An aspartate on a loop of the target sits right beside the antibody's heavy-chain CDR-H3, offering its carboxylate to the backbone there. The target is a winged helix-turn-helix transcriptional regulator from a Candidatus Aenigmatarchaeota archaeon, possibly just one domain of it, and the binder is an Fv. The structures here are computed, and every effect on binding is a model's judgment of the interface, with nothing measured.

Target sequence: MIVDKKEIILKILREHPDGLTIQEISKLGKMSRITATIYIHELLGEGKVVERKIGAYRLLYLKEKYLESVKEKEIIEKIKEKIK

Starting heavy and light chains: VH: EVQLVESGGGLVKPGGSLRLSCAASGFTLRNYGLHWVRQTPEKRLEWVATIRTRIDTTYFPDSVKGRFTISRDNAKNSLYLQMNSLRAEDTAVYYCARTPAGGILLAFRGMDVWGQGTTVTVSS VL: DIVMTQTPLSLSVTPGQPASISCKSSQRVASFLGLSLLNWYLQKPGQSPQLLIYYASFRASGVPDRFSGSGSGTDFTLKISRVEAEDVGVYYCMQHLFNTRTFGGGTKVEIK

Backbone model:
Amino acid sequence: MIVDKKEIILKILREHPDGLTIQEISKLGKMSRITATIYIHELLGEGKVVERKIGAYRLLYLKEKYLESVKEKEIIEKIKEKIK
Amino acid sequence: EVQLVESGGGLVKPGGSLRLSCAASGFTLRNYGLHWVRQTPEKRLEWVATIRTRIDTTYFPDSVKGRFTISRDNAKNSLYLQMNSLRAEDTAVYYCARTPAGGILLAFRGMDVWGQGTTVTVSS
Amino acid sequence: DIVMTQTPLSLSVTPGQPASISCKSSQRVASFLGLSLLNWYLQKPGQSPQLLIYYASFRASGVPDRFSGSGSGTDFTLKISRVEAEDVGVYYCMQHLFNTRTFGGGTKVEIK
């Protein structure tokens, strides 16, 4: 039975919507950093995962959670604009 | 009803150790980012420790790295700061604080709940 | 090391008059989705710090609209449109990244 490393990573990211580094994903998924990097690169290319750099760190998110935050930002900005 | 309460402060000599506790009520600690922030006698605020929500990743400034440890006990809904090799410059009021979690924009807000603080004095 | 410099160090204000506090970072403050990762906190006498502003310009829950924040990059400002007696205390800006947090030195606001 072949273990689906991409599905493991997607499950981990779903459970951590605040974002994770590759190091954290590899530890939680019990896989090497090299293995995690390979599958994260595939997920990025498939458009299922988003990466953002904050300072020296790269945080990974599920695409759907990232898009929810974009919508939330738009709502917050509309509320702020209306209160003016 | 949401509350954080620190305890364990006191007088300790340089080189000594002290363990601070922070009890949470009205919310589940596991679901939040958790932090220790200290306020020096000169009223400067200094961040000293973070533990990430739902995982054991911890962060410290260089000034305390290797001397301080942060941990949480989810069963007791409590946060701890273990302070070793204490120095005079560690004298401060120590606050525990939380940040929201469960969403990307929530995680980057700020420390929305703080405890009342516990005083640590490191003196000969 | 990131340094956050606040000016003035102390401010004495007549009640009902505006106040303005500056926070300047030695390095550009990180942002996410165009939102600066900068907080403002107020510590009233005898109390713990409380969050006033996040993302440089968004008021925390329960914060009156006389408080406003602005700025981007390295320069940030907190304004109080009409200072009230309950606004006395020390104001701190704070820059945060994924793994670190840095406070400004504080600005004491008092009523004259």
């Amino acid at each position: 039975m072949i273990v689906d490393k991409k599905e493991i990573i997607l499950k981990i990211l779903r459970e951590h919507p605040d974002g994770l580094t590759i190091q954290e994903i590899s530890k939680l998924g019990k896989m090497s950093r090299i293995t995690a990097t390979i599958y994260i690169h595939e997920l990025l290319g498939e458009g299922k995962v988003v990466e953002r750099k904050i300072g020296a760190y790269r945080l990974l998110y599920l695409k759907e959670k990232y898009l929810e935050s974009v919508k939330e930002k738009e709502i917050i900005e509309k509320i702020k604009e209306k209160i003016k | 009803e949401v509350q954080l309460v620190e305890s364990g402060g006191g007088l300790v000599k340089p080189g000594g150790s002290l363990r601070l506790s922070c009890a949470a009520s009205g919310f589940t600690l596991r679901n939040y980012g958790l932090h220790w922030v200290r306020q020096t006698p000169e009223k400067r605020l200094e961040w000293v420790a973070t533990i990430r929500t739902r995982i054991d990743t911890t962060y410290f400034p260089d000034s305390v790295k290797g001397r301080f440890t942060i941990s949480r006990d989810n069963a007791k809904n409590s946060l701890y700061l273990q302070m070793n090799s204490l120095r005079a410059e560690d004298t401060a009021v120590y606050y525990c604080a939380r940040t929201p979690a469960g969403g990307i924009l929530l995680a980057f807000r700020g420390m929305d709940v703080w405890g009342q603080g516990t005083t640590v004095t490191v003196s000969s | 090391d990131i340094v956050m410099t606040q000016t003035p160090l102390s401010l004495s204000v007549t009640p009902g008059q505006p106040a303005s506090i500056s926070c300047k970072s030695s390095q550009r403050v990180a942002s996410f989705l165009g939102l600066s990762l900068l907080n403002w906190y107020l510590q009233k006498p005898g109390q713990s710090p409380q969050l006033l502003i996040y993302y440089a310009s968004f008021r925390a829950s329960g914060v009156p609209d006389r408080f406003s924040g602005s700025g981007s990059g390295t320069d940030f400002t907190l304004k109080i449109s009409r200072v009230e007696a309950e606004d006395v205390g020390v104001y701190y800006c704070m820059q945060h990244l994924f793994n670190t947090r840095t406070f400004g030195g504080g600005t004491k606001v008092e009523i004259k």

Numbering runs sequentially along each chain and follows no antibody scheme. At the start, that aspartate, target Asp18, accepts backbone hydrogen bonds from heavy Gly102 and Gly103. CDR-H2 meets target Glu24, CDR-L3 covers the strands around target Ile54 and Tyr57, and CDR-H3 and CDR-L1 share the helical surface from target Tyr66 to Lys73.

## Mutant 1: heavy 52 and light 57

Leucine in place of heavy Arg52, together with proline in place of light Ser57, is predicted to diminish binding sharply. In the parent, the arginine forms a salt bridge with target Glu24 and a hydrogen bond to the target Gly19 backbone, while the serine bonds to target Lys80. Neither new side chain offers such polar chemistry. However, the mutant cannot be placed reliably on the target, and the blame cannot be divided.

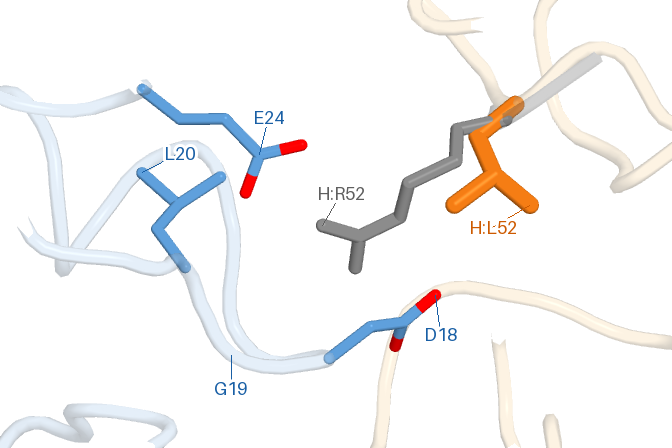
Leucine (orange) in place of heavy Arg52 (gray), overlaid on the parent's pose, with target Asp18, Gly19, Leu20 and Glu24 in blue. These views use one predicted model apiece and draw its polar contacts as dashes; only those that persist from model to model count as bonds in the text.

## Mutant 2: heavy 33

Tyrosine in place of heavy Gly33 is predicted to boost binding. This CDR-H1 glycine has no lasting contact, whereas the tyrosine lies against target Asp18 and hydrogen-bonds to it. The ring probably fills empty space while giving the carboxylate another donor. This mutant becomes the parent.

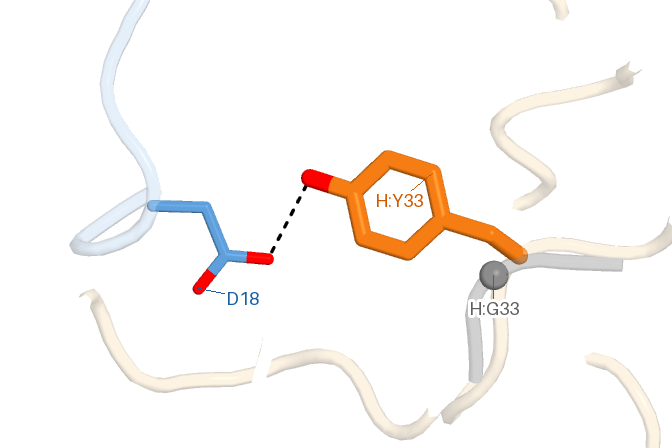
Tyrosine in place of heavy Gly33, with target Asp18.

## Mutant 3: heavy 103

With threonine in place of heavy Gly103, predicted binding is essentially unchanged. The threonine only grazes target Asp18 and Glu72. The aspartate loses its backbone bonds from heavy 102 and 103 and its packing with heavy Tyr33 and Ala107, but gains a salt bridge from heavy Arg52. These changes may roughly cancel, and the parent stays.

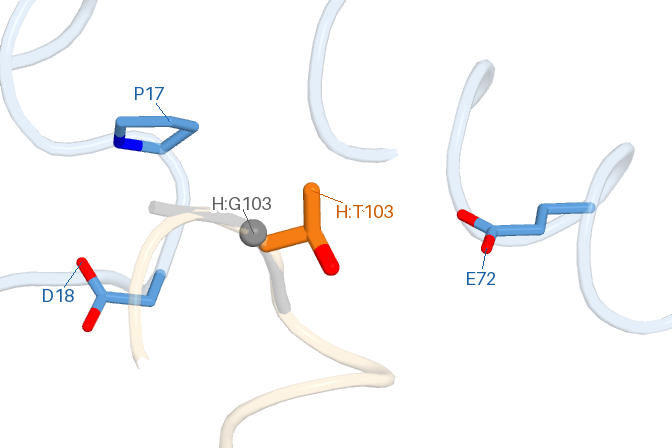
Threonine in place of heavy Gly103, with target Pro17, Asp18 and Glu72.

## Mutant 4: light 97

Serine in place of light Leu97 is predicted to boost binding and is carried forward. The CDR-L3 leucine hardly reaches target Gly55, and the serine only skims target Ile54 and Gly55. Elsewhere, heavy Ile55 settles against target His16, and light Phe32 leaves target Arg52. The contacts offer no clear reason for the gain.

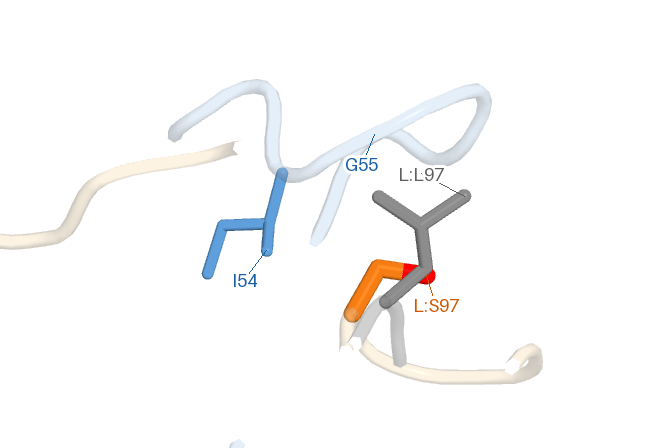
Serine in place of light Leu97, with target Ile54 and Gly55.

## Mutant 5: heavy 102

Leucine in place of heavy Gly102 leaves predicted binding about level, so the glycine stays. The leucine brushes target Pro17, and the backbone bonds from heavy 102 and 103 to target Asp18 disappear. New salt bridges may compensate, joining heavy Arg52 to target Asp18 and Glu24, and heavy Arg109 to target Glu72.

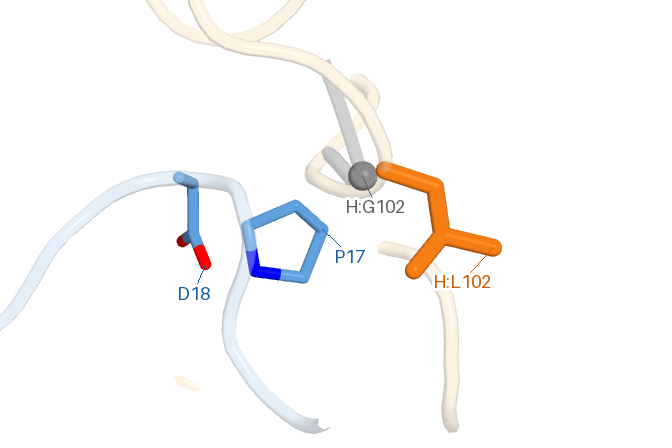
Leucine in place of heavy Gly102, with target Pro17 and Asp18.

## Mutant 6: heavy 109 and light 30

Tyrosine in place of heavy Arg109 and proline in place of light Ala30 are together predicted to diminish binding. The arginine's faint contact with target Glu72 vanishes, as does the alanine's with target Ile54, and heavy Ala107 comes off target Asp18. Removing a positive charge near a glutamate could matter, as could constraining CDR-L1, but neither substitution is tested alone. Both are dropped.

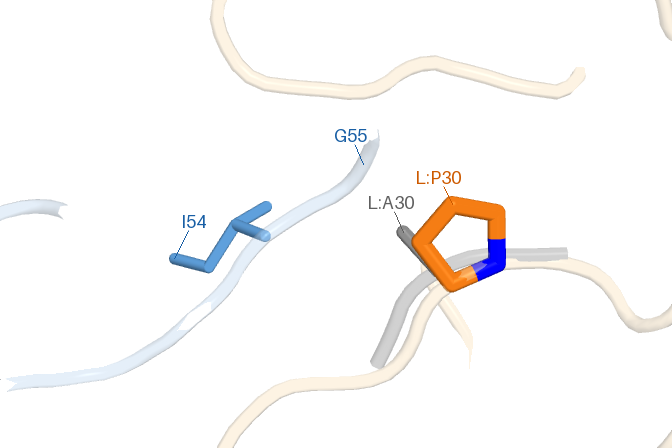
Proline in place of light Ala30, with target Ile54 and Gly55.

## Mutant 7: heavy 105

Lysine in place of heavy Leu105 is predicted to diminish binding greatly. The leucine rests on target Glu72 and Lys73. The lysine forms a salt bridge with that glutamate and bonds to the target Ser69 backbone, but gives up the packing on Lys73. Although this stretch of helix is charged, its side chains have hydrocarbon stems, which may be better served by a nonpolar partner.

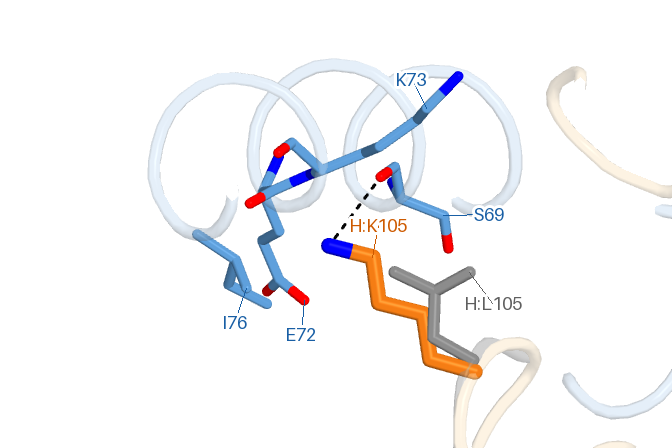
Lysine in place of heavy Leu105, with target Ser69, Glu72, Lys73 and Ile76.

## Mutant 8: heavy 54 and light 35

This mutant has tyrosine in place of both heavy Arg54 and light Leu35, and its predicted binding is much diminished. Heavy Tyr54 leans on target His16, which the arginine only grazes. Light Tyr35 keeps the leucine's contact with target Lys73 and adds a hydrogen bond to target Glu77. However, heavy Leu105 loses target Lys73, and light Ser57 loses its bonds to target Lys80. Added bulk may unsettle the fit along the helix, though either substitution could be responsible.

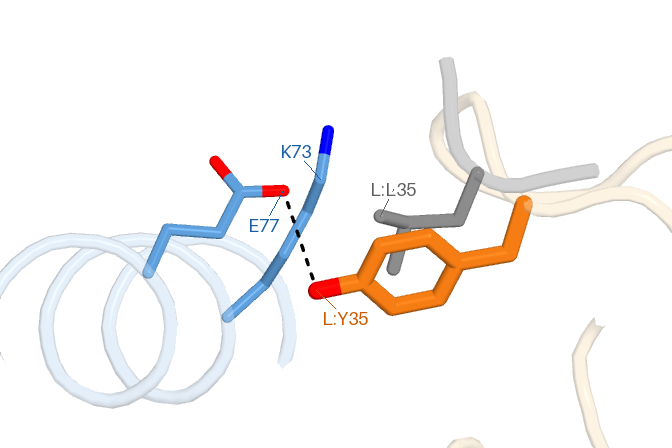
Tyrosine in place of light Leu35, with target Lys73 and Glu77.

## Mutant 9: heavy 105

Tyrosine in place of heavy Leu105 is predicted to diminish binding steeply. The ring keeps the leucine's contacts with target Glu72 and Lys73, and the residue adds hydrogen bonds to the target backbone at Ser69 and Lys73. Light Ser57 loses its backbone bond to target Lys80, but that hardly explains so large a drop. Perhaps the ring is too big for this spot.

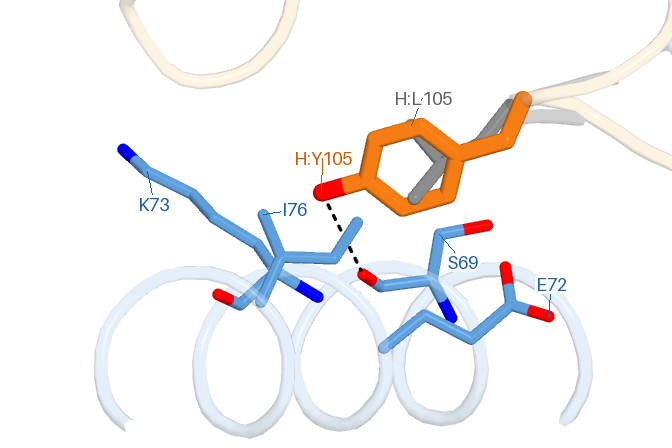
Tyrosine in place of heavy Leu105, with target Ser69, Glu72, Lys73 and Ile76.

## Mutant 10: heavy 103 and light 33

Combining asparagine in place of heavy Gly103 with tyrosine in place of light Leu33 is predicted to diminish binding severely. The leucine nestles among target Tyr66, Ser69, Val70 and Lys73, while the tyrosine turns to hydrogen-bond with target Arg52, Tyr61 and Tyr66. The asparagine makes only glancing contacts, and the CDR-H3 backbone lets go of target Asp18. That release is tolerated in mutants 3 and 5, which casts suspicion on the tyrosine without isolating it.

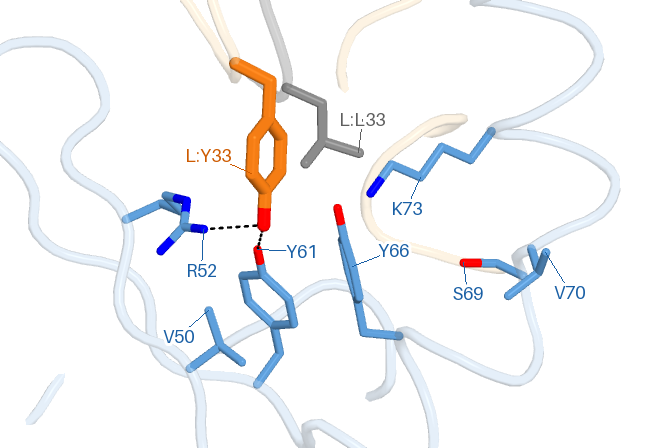
Tyrosine in place of light Leu33, with target Arg52, Tyr61, Tyr66, Ser69, Val70 and Lys73.

## Mutant 11: heavy 105

With alanine in place of heavy Leu105, predicted binding diminishes markedly. The methyl group still touches target Glu72 but no longer reaches Lys73, and heavy Gly102, Gly103 and Ala107 all disengage from target Asp18. Taken with the lysine and tyrosine results, this suggests that the position needs a medium-sized aliphatic side chain.

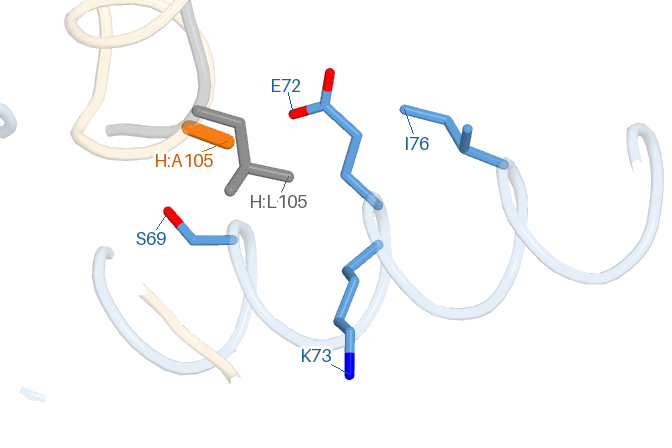
Alanine in place of heavy Leu105, with target Ser69, Glu72, Lys73 and Ile76.

## Mutant 12: heavy 103 and 104

Threonine in place of heavy Gly103, with proline in place of heavy Ile104, is predicted to boost binding. The proline keeps the isoleucine's contacts with target Tyr61 and Ser69 and adds target Pro17 and Lys65. The backbone bonds to target Asp18 go, but heavy Arg52 bridges to target Asp18 and Glu24, and the heavy Leu105 backbone bonds to target Ser69.

The threonine touches the target only lightly and is neutral on an earlier parent. The proline may therefore be setting the loop in a favorable shape, though it is never tested without the threonine. Both pass into the parent.

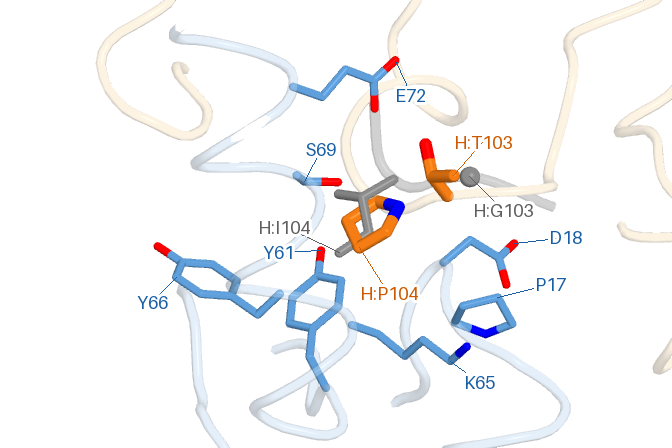
Proline in place of heavy Ile104 and threonine in place of heavy Gly103, with target Pro17, Asp18, Tyr61, Lys65 and Ser69.

## Mutant 13: light 34

Aspartate in place of light Gly34 makes little difference to predicted binding. The glycine has no consistent contact, and the aspartate merely brushes target Lys73 without forming a salt bridge. A nearby opposite charge apparently adds little here, and the parent keeps its glycine.

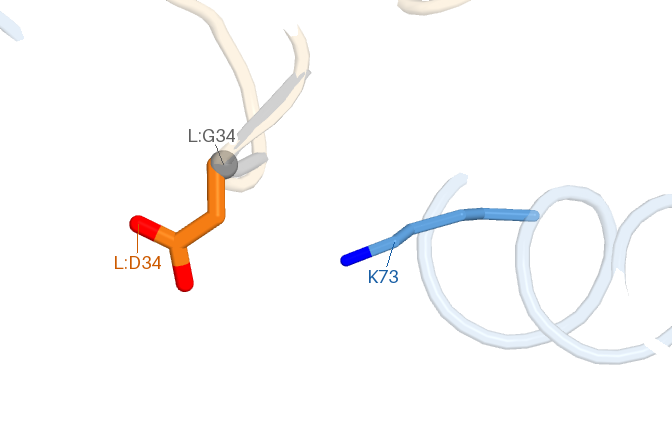
Aspartate in place of light Gly34, with target Lys73.

## Mutant 14: heavy 104

Putting tyrosine in place of heavy Pro104 is predicted to diminish binding sharply. The tyrosine abandons target Pro17, Tyr61 and Lys65 to lie along target Glu68, Ser69 and Glu72, and heavy Leu105 loses its backbone bond to that serine. The space beside target Tyr61, which takes isoleucine or proline, seems too tight for an aromatic ring.

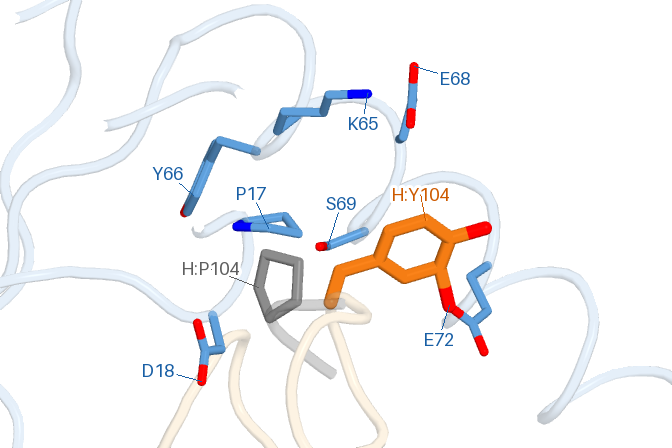
Tyrosine in place of heavy Pro104, with target Pro17, Lys65, Glu68, Ser69 and Glu72.

## Mutant 15: heavy 52

Tyrosine in place of heavy Arg52 is predicted to diminish binding. The arginine ties together target Asp18, Glu24 and the Gly19 backbone. The tyrosine instead rests on target His16 and bonds to the target Glu15 backbone, while heavy Ile55 slips off target Glu24. A neutral ring is probably a poor replacement for a cation between carboxylates.

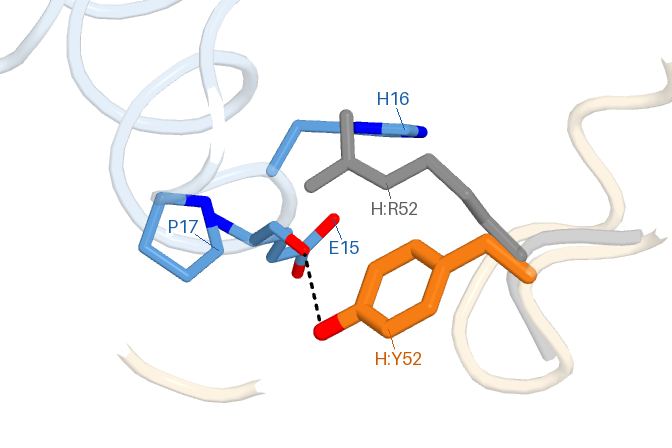
Tyrosine in place of heavy Arg52, with the parent overlaid on the mutant's pose and target Glu15, His16 and Pro17 drawn.

## Mutant 16: light 33

Aspartate in place of light Leu33 greatly diminishes predicted binding. It gains a salt bridge with target Arg52 and a hydrogen bond to target Tyr66, but surrenders the leucine's packing on target Ser69, Val70 and Lys73. As with tyrosine here, polar bonds replace nonpolar coverage of the helix, and they may not repay the cost of stripping water from a carboxylate.

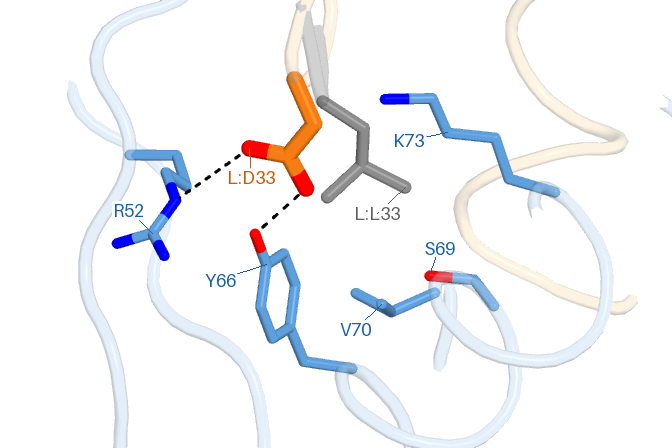
Aspartate in place of light Leu33, with target Arg52, Tyr66, Ser69, Val70 and Lys73.

## Mutant 17: heavy 53 and 106

Alanine in place of heavy Thr53 and glutamate in place of heavy Leu106 are jointly predicted to boost binding, and both are kept. Neither old residue holds a stable contact, nor does the glutamate, and the alanine just grazes target Asp18. That aspartate gains a salt bridge from heavy Arg54 and packing from heavy Ala101. Meanwhile, heavy Tyr59 loses its bond to target Glu24, and light Leu33 its packing on target Val70 and Lys73. The benefit looks indirect and cannot be assigned to either substitution.

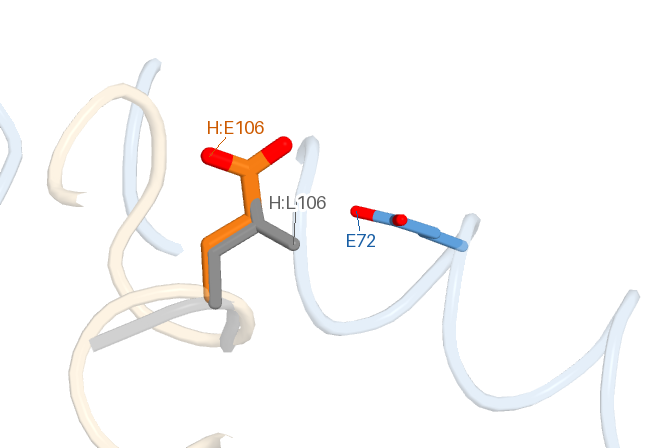
Glutamate in place of heavy Leu106, with target Glu72.

## The resulting design

Mutant 17 ranks best overall, with predicted binding far above the start. It carries heavy Tyr33, Ala53, Thr103, Pro104 and Glu106, along with light Ser97.

Final heavy and light chains: VH: EVQLVESGGGLVKPGGSLRLSCAASGFTLRNYYLHWVRQTPEKRLEWVATIRARIDTTYFPDSVKGRFTISRDNAKNSLYLQMNSLRAEDTAVYYCARTPAGTPLEAFRGMDVWGQGTTVTVSS VL: DIVMTQTPLSLSVTPGQPASISCKSSQRVASFLGLSLLNWYLQKPGQSPQLLIYYASFRASGVPDRFSGSGSGTDFTLKISRVEAEDVGVYYCMQHSFNTRTFGGGTKVEIK

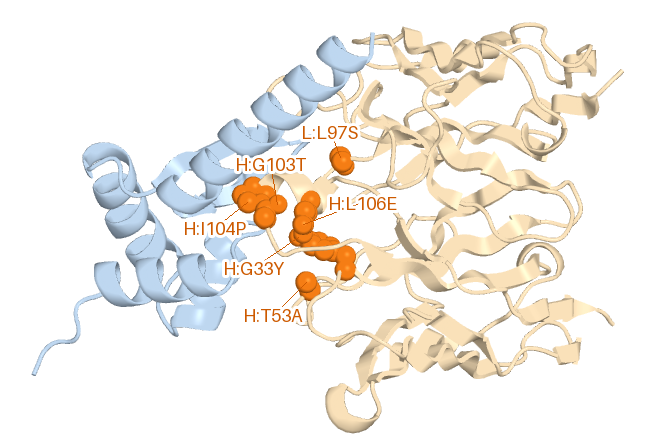
The whole final complex, with the target pale blue, the binder pale orange and side chains that differ from the start as orange spheres.

## What this target wants

Around target Asp18 and Glu24, the predictions favor positive charge and hydrogen-bond donors: arginine at heavy 52 and tyrosine at heavy 33, with heavy Arg54 alongside. The CDR-H3 backbone bonds to that aspartate appear dispensable when heavy Arg52 engages it.

Along the target helix around Ser69, they favor compact nonpolar side chains: proline at heavy 104, next to heavy Thr103, and leucine at heavy 105 and light 33. Light Phe32, light Phe98 and heavy Phe108 cover the target's strands, though no mutant tests them. At light 97, serine is preferred to leucine.

The predictions argue against tyrosine at heavy 52, 104 or 105, lysine or alanine at heavy 105, and aspartate at light 33. On the helix especially, a new hydrogen bond or salt bridge is not expected to make up for losing a well-fitted nonpolar side chain.